# Designing a minibinder against a DUF7344 protein

The target was a DUF7344 domain-containing protein from Halomicroarcula, possibly one domain of it: MPGTSTTQLALTAFDLFQDEQRIRVLELLLEAESPFYCRELILQFQEQASEPAPSEADLLADFHHVHLPIFDEAGVIDYEREQLCVTQINEEKLDALLEATRIVVNSLTEE

The starting design was a helical minibinder of 65 residues: SRRAALLSILQETEGMSEEEAAEVIKKRVGEYKKAQGLSDEQEKRLIRDAKQANRALLKFAELSQ

The two are predicted to dock like this:
Amino acid sequence: MPGTSTTQLALTAFDLFQDEQRIRVLELLLEAESPFYCRELILQFQEQASEPAPSEADLLADFHHVHLPIFDEAGVIDYEREQLCVTQINEEKLDALLEATRIVVNSLTEE
Amino acid sequence: SRRAALLSILQETEGMSEEEAAEVIKKRVGEYKKAQGLSDEQEKRLIRDAKQANRALLKFAELSQ
């Protein structure tokens, strides 16, 4: 059963665990310095991706419409959709979310 | 699967105090141990991981208030 309303952001975090691309975007945000454009993040994602990397157009669709809005809703970033710009990163929330993510990922790989 | 069990436990403990969550984690991992035949060492590691992940998610939720 889902948790209470006070844990709605935690439910968003669990959604993050379901998508490997979204987890890698979260890791890229750790290295990012706001402000930056969505396209800058996409190019970094492509640079680190194994071959073949998704096209810039496909990544734009996913980042702009799915990943960055989820992170914005969770309060991890401030994403200005009209400008395609991340203007702020909440580093404390990012660190907490990444800690949980890495524990879940590592538990999966141990067996 | 272990992933599914861990995620289910983390969803169940969402919104609990750290003390309340610890009790639920111990109970649920114990049930999982019986169902899957985990060793005592595997059980201890899973409890530790679940507690650490829960604590991180509690911090995340706190920062969101």
């Amino acid at each position: 059963m889902p948790g209470t309303s006070t844990t709605q952001l935690a439910l968003t975090a669990f959604d993050l665990f379901q998508d490997e691309q979204r987890i890698r975007v979260l890791e890229l945000l750790l290295e990012a310095e706001s402000p930056f454009y969505c396209r800058e993040l996409i190019l970094q994602f492509q640079e680190q991706a194994s071959e073949p990397a998704p096209s810039e157009a496909d990544l734009l669709a996913d980042f702009h419409h799915v990943h960055l809005p989820i992170f914005d809703e969770a309060g991890v970033i401030d994403y200005e959709r009209e400008q395609l710009c991340v203007t702020q990163i909440n580093e404390e929330k990012l660190d907490a979310l990444l800690e949980a993510t890495r524990i879940v990922v590592n538990s999966l790989t141990e067996e | 699967s272990r992933r599914a069990a861990l995620l289910s436990i983390l969803q169940e403990t969402e919104g609990m105090s750290e003390e309340e969550a610890a009790e639920v984690i111990k109970k649920r991992v114990g049930e999982y141990k019986k169902a899957q035949g985990l060793s005592d060492e595997q059980e201890k590691r899973l409890i530790r991981d679940a507690k650490q992940a829960n604590r991180a998610l509690l911090k995340f939720a706190e920062l969101s208030q």

The site was largely helical and hydrophobic. The binder's first helix lay against target Phe14, Phe17 and Val104. Its third helix ran past target Ile103, Ala100 and Ala96 to a patch including Leu9, Val76 and Leu97, with charged residues around the margins.

All structures and binding outcomes here were computed, and none was measured. Each variant was built on the running best and compared with it.

## Alanine 21 to lysine

Binder Ala21, in the second helix, had no steady contact with the target. According to the prediction, lysine made the binder worse at holding the target. The variant could not be placed reliably, and the contacts did not explain why. The starting design remained the running best.

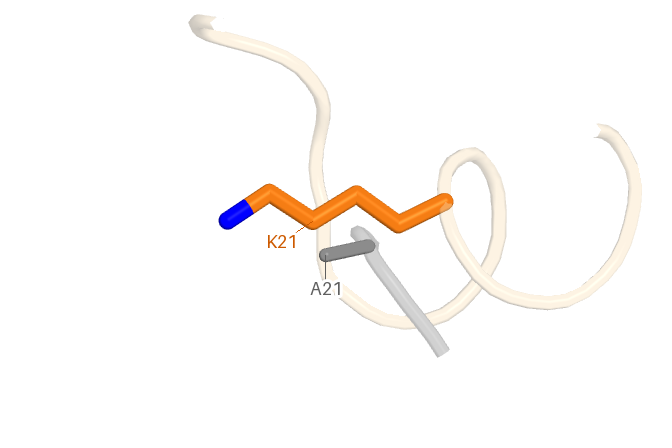
Alanine 21 to lysine, with the old side chain gray and the new one orange; target residues, blue in the close-ups, are too distant to appear here. These views use one predicted model apiece and draw its polar contacts as dashes; the description keeps to bonds found in a majority of the models.

## Glutamine 11 to glutamate

Binder Gln11, in the first helix, rested on target Phe14. The predicted result of substituting glutamate was enhanced binding, and this variant became the running best.

Glu11 only grazed target Gln8 and Leu11, but the binder shifted. Its Arg3 gained a salt bridge to target Asp15, while also nearing the like-charged Arg22, and its Phe60 reached Thr6. Binder Leu7 and Glu14 lost touch with target Phe17 and Ala10, respectively. The benefit may have come from this repositioning more than from any contact of the glutamate.

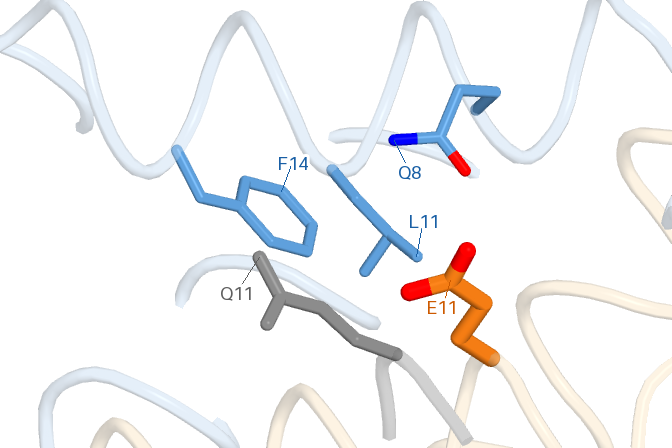
Glutamine 11 to glutamate, with target Gln8, Leu11 and Phe14.

## Glutamine 52 to arginine

Binder Gln52, in the third helix, brushed target Ile103. With arginine there, the complex was expected to form about as readily, so the running best was unchanged. Arg52 also just brushed Ile103, suggesting a peripheral position with room for either polar side chain. A new salt bridge between binder Arg3 and target Asp19 brought no evident benefit.

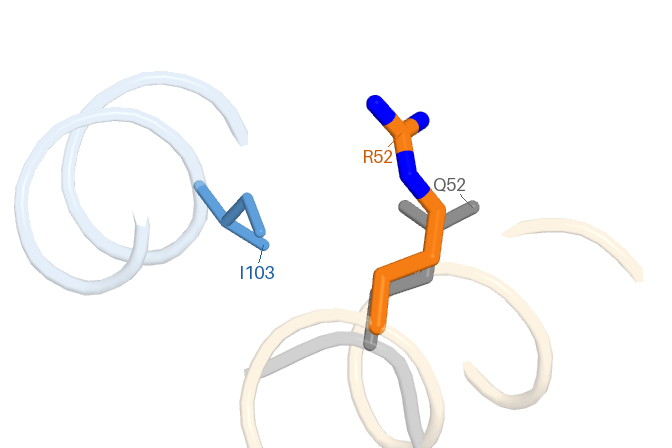
Glutamine 52 to arginine, beside target Ile103.

## Leucine 7 to glutamate and phenylalanine 60 to lysine

Binder Leu7 lay against target Phe14 and Val104. Binder Phe60, in the third helix, nestled among Thr6, Ala74, Val76, Lys93, Ala96 and Leu97. The double substitution was predicted to leave the binder far worse at holding the target, and it was dropped.

No dependable binding arrangement emerged. Burying a charge costs it favorable interactions with water, which could have mattered at either of these largely nonpolar spots. This variant could not separate the two effects.

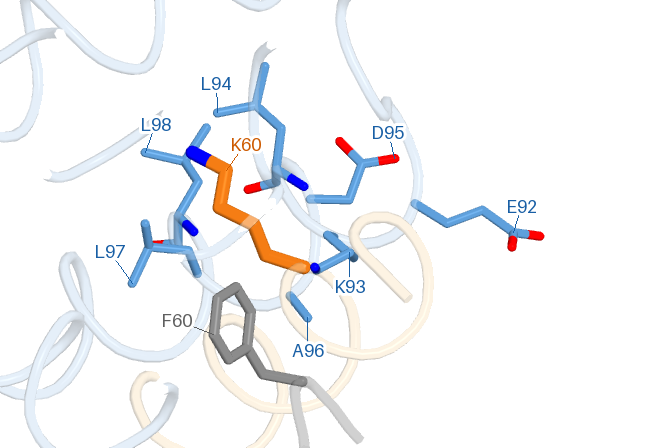
Phenylalanine 60 to lysine, laid onto the earlier design's pose, with target residues Glu92 through Leu98.

## Alanine 61 to lysine

Binder Ala61, near the end of the third helix, lightly touched target Thr6 and Thr7. Lysine impaired predicted binding and was not kept. It skimmed only Thr7 and found no acidic partner, but such faint contacts did not account for the decline.

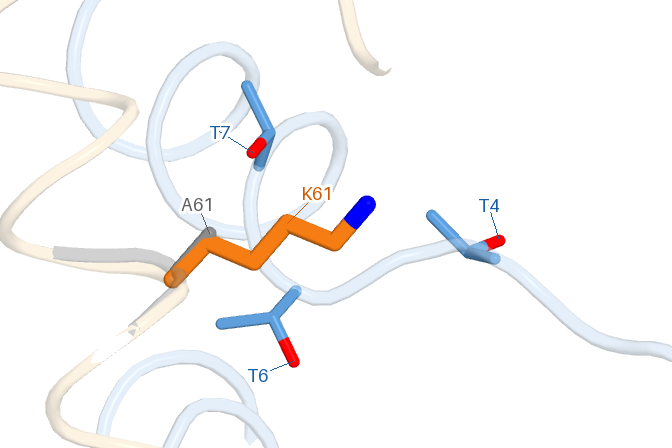
Alanine 61 to lysine, with target Thr4, Thr6 and Thr7.

## Glutamate 11 to leucine

Binder Glu11 had marginal contact with target Gln8 and Leu11. With leucine in its place, the complex was predicted to form about as readily, and glutamate stayed. The leucine made no lasting contact, and binder Leu7 lost its packing against target Val104. Since an uncharged side chain served about equally well, the earlier gain at this position probably did not require a negative charge.

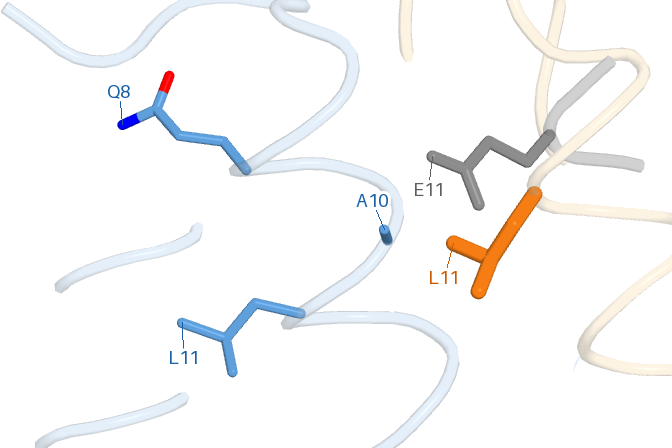
Glutamate 11 to leucine, with target Gln8, Ala10 and Leu11.

## Phenylalanine 60 to tryptophan

Binder Phe60 sat in the pocket lined by target Ala74, Val76, Leu97 and their neighbors. According to the prediction, tryptophan made the binder much worse at holding the target, so phenylalanine stayed. The modelled placement became uncertain. Tryptophan is also aromatic, but its larger double ring may not have fitted a space that suited phenylalanine.

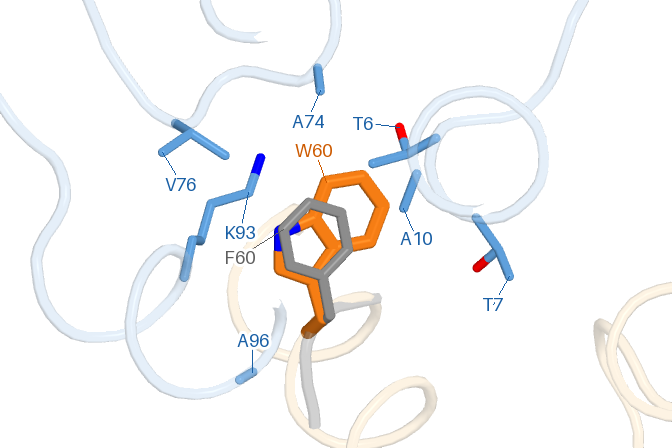
Phenylalanine 60 to tryptophan, with target residues including Ala74, Val76, Lys93 and Ala96.

## Phenylalanine 60 to glutamate

The ring of binder Phe60 touched target Lys93 as well as the nonpolar pocket lining. Replacing it with glutamate severely impaired predicted binding, and the variant was discarded. Again no reliable complex was modelled, despite the opposite charge available on Lys93. Taken with the lysine and tryptophan variants, this suggested that the pocket needed both nonpolar chemistry and the right size.

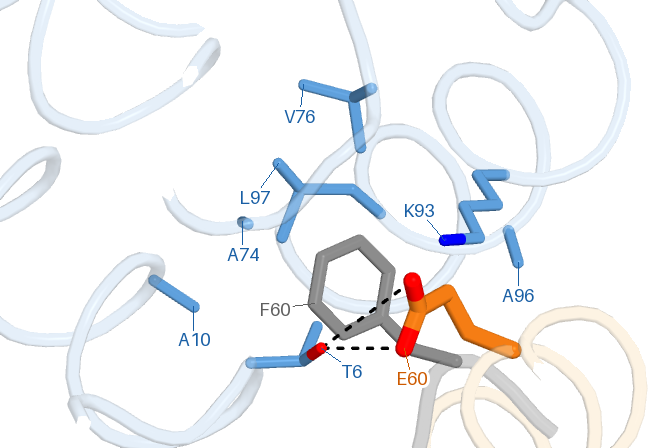
Phenylalanine 60 to glutamate, with target residues including Val76, Lys93, Ala96 and Leu97.

## Leucine 63 to methionine

Binder Leu63, at the end of the third helix, leaned on target Glu92 and Lys93. With methionine, the complex was expected to form less readily, and leucine was retained.

Met63 kept both neighbors and added Ala96, while binder Arg2 and Arg3 gained hydrogen bonds to the target backbone. However, binder Leu7 lost target Val104, and binder Asp49 traded Ile103 for Ser107. Losing those hydrophobic partners may have outweighed the additions.

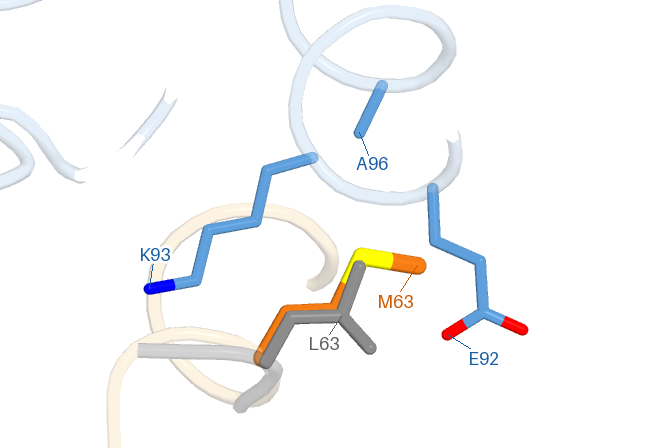
Leucine 63 to methionine, with target Glu92, Lys93 and Ala96.

## Alanine 53 to tryptophan

Binder Ala53, midway along the third helix, sat against target Ile103. Tryptophan was predicted to make the binder worse at holding the target and was not adopted.

The large ring reached target Phe14, Ala100 and Val104, and binder Arg2 gained hydrogen bonds to Ser107. Yet binder Leu6 and Leu7 both came away from Val104. The tryptophan probably competed with the first helix for the same surface, displacing useful packing.

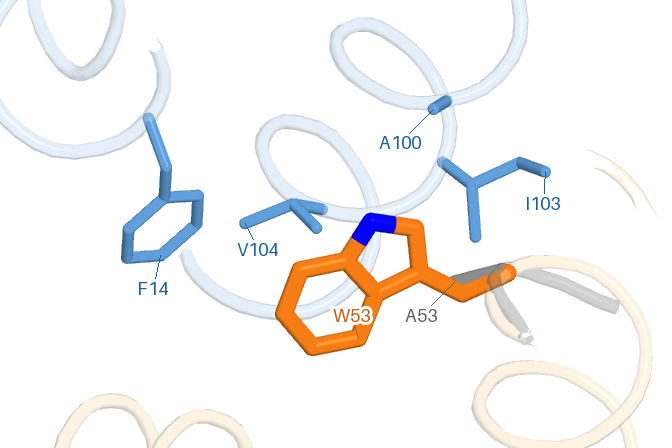
Alanine 53 to tryptophan, with target Phe14, Ala100, Ile103 and Val104.

## Leucine 10 to tyrosine and glutamate 11 to glutamine

In the first helix, binder Leu10 contacted target Leu11, while binder Glu11 grazed target Gln8 and Leu11. Together the two substitutions greatly impaired predicted binding, and neither was kept.

Tyr10 settled on target Phe14 and Gln11 just brushed target Leu11, while binder Leu6 and Leu7 again lost Val104. The bulkier tyrosine may have pushed the helix out of place, but restoring glutamine also reversed an earlier improvement, so tyrosine could not take all the blame.

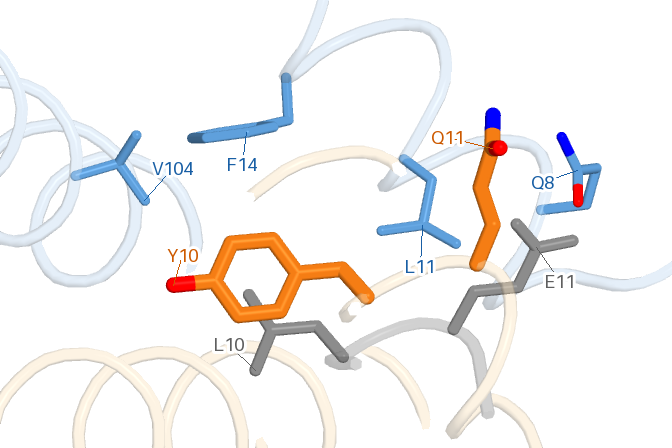
Leucine 10 to tyrosine and glutamate 11 to glutamine, with target Gln8, Leu11, Phe14 and Val104.

## Alanine 56 to isoleucine

Binder Ala56, in the third helix, fitted against target Glu99 and Ala100. With isoleucine, the complex was predicted to form far less readily, so alanine stayed. No trustworthy placement was found. Small side chains let helices approach closely, and the branched isoleucine likely took more room than this junction allowed.

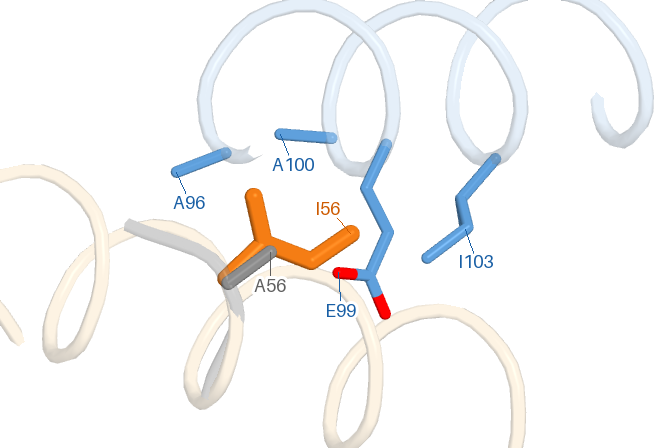
Alanine 56 to isoleucine, laid onto the earlier design's pose, with target Ala96, Glu99, Ala100 and Ile103.

## Arginine 2 to alanine

Binder Arg2, at the start of the first helix, only skimmed target Ser107, Glu110 and Glu111 in the running best. According to the prediction, alanine made the binder better at holding the target. This variant, which still carried Glu11, became the running best.

Ala2 packed against target Leu108. Binder Arg3 gave up Leu108 and its salt bridge to Asp15 but hydrogen-bonded to the backbone of Val105, and binder Asp49 no longer lay near the like-charged Glu110. A small nonpolar side chain may have seated this end better than a long, loosely engaged one.

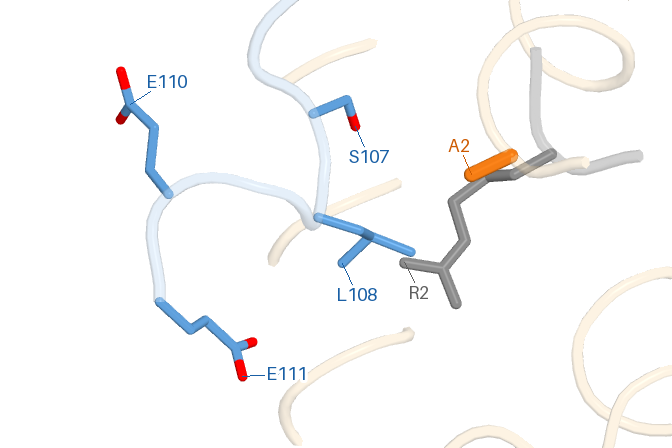
Arginine 2 to alanine, with target Ser107, Leu108, Glu110 and Glu111.

## Aspartate 49 to arginine

Binder Asp49, in the third helix, touched target Ile103 and Ser107 and hydrogen-bonded to the serine. The predicted result of substituting arginine was a large impairment, and aspartate stayed.

Arg49 kept Ile103 and formed a salt bridge with target Glu110, but lost Ser107. An exposed salt bridge often contributes little because water competes for both charges, so it may have been a poor replacement for the short aspartate's close fit.

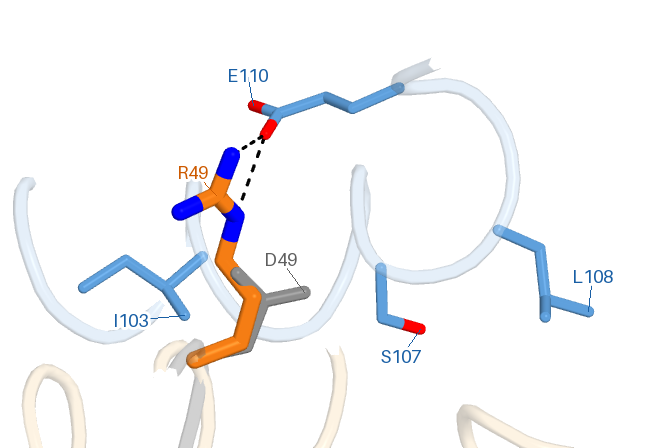
Aspartate 49 to arginine, with target Ile103, Ser107, Leu108 and Glu110.

## Leucine 7 to isoleucine and glutamine 52 to arginine

Binder Leu7 lay on target Phe14 and Val104, while binder Gln52 had only glancing contact with Ile103. With both substitutions, the complex was expected to form more readily, and the pair was carried into a new running best.

Ile7 contacted target Phe17, Gln18 and Val104, and Arg52 packed against Ile103. Binder Arg3 moved its hydrogen bond from the backbone of Val105 to that of Phe17 and gained a salt bridge to Glu20. Binder Glu14 and Ser64 lost contacts with target Thr7 and Lys93, respectively.

Reshaping a hydrophobic side chain may have improved the first helix's fit. Arg52 alone had been neutral, but in an earlier design, and Ile7 was never tested alone, so the credit belonged to the pair.

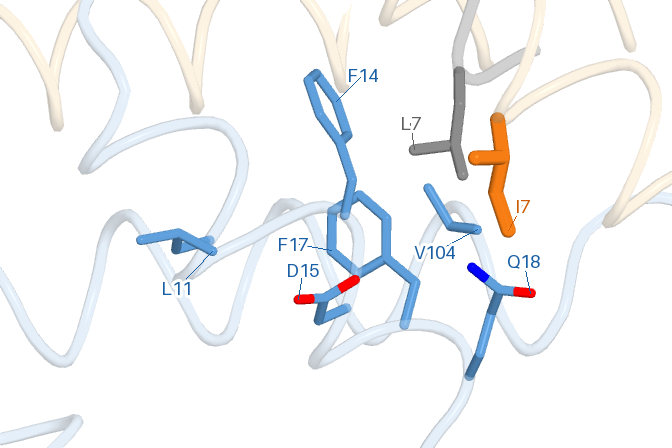
Leucine 7 to isoleucine, with target residues including Phe14, Phe17, Gln18 and Val104.

## Leucine 10 to proline

Binder Leu10 now rested on target Phe14. Proline was predicted to make the binder far worse at holding the target and was rejected. The variant had no reliable placement. Proline cannot donate a backbone hydrogen bond, so it probably distorted the first helix as well as removing the leucine's packing.

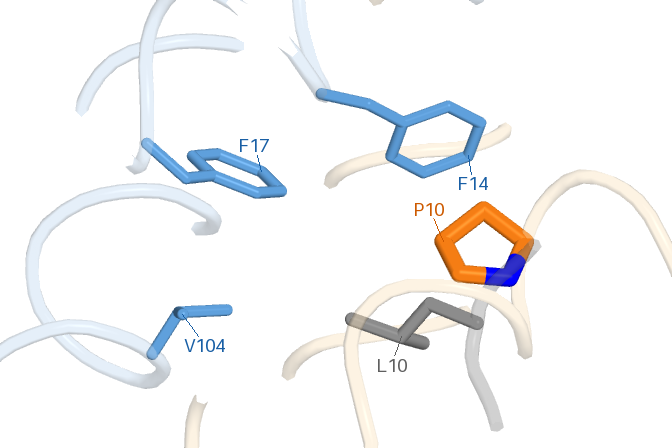
Leucine 10 to proline, laid onto the earlier design's pose, with target Phe14, Phe17 and Val104.

## The final design

The best design overall carried four substitutions: arginine 2 to alanine, leucine 7 to isoleucine, glutamine 11 to glutamate and glutamine 52 to arginine. It was predicted to bind far better than the starting design, with a confidently modelled interface.

Its sequence was: SARAALISILEETEGMSEEEAAEVIKKRVGEYKKAQGLSDEQEKRLIRDAKRANRALLKFAELSQ

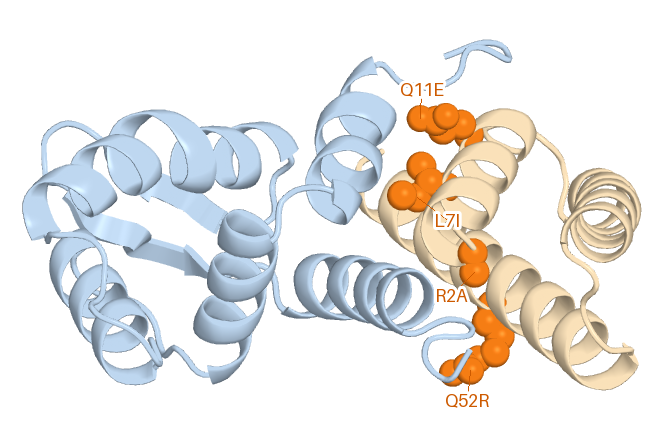
The final complex, with the target pale blue, the binder pale orange and the side chains that differ from the start as orange spheres.

## What this target wanted from a binder

The predictions favored a closely fitted hydrophobic face on two binder helices. On the first, aliphatic side chains at positions 6, 7 and 10 covered target Val104, Phe17 and Phe14, with a small alanine at 2 against Leu108. On the third, they favored phenylalanine at 60 for the Val76 and Leu97 pocket, alanines at 53 and 56 where space appeared tight, and leucine at 63.

Polar groups suited the margins, where binder Arg3 met target Glu20 and the Phe17 backbone, and binder Asp49 hydrogen-bonded to Ser107. Position 11 favored glutamate or leucine over glutamine, and position 52 accepted glutamine or arginine.

The predictions argued against charges in the hydrophobic face, extra bulk at 53, 56 or 60, proline within the first helix, and lysine at 21 or 61. They also cautioned against trading established packing or the Ser107 hydrogen bond for new contacts.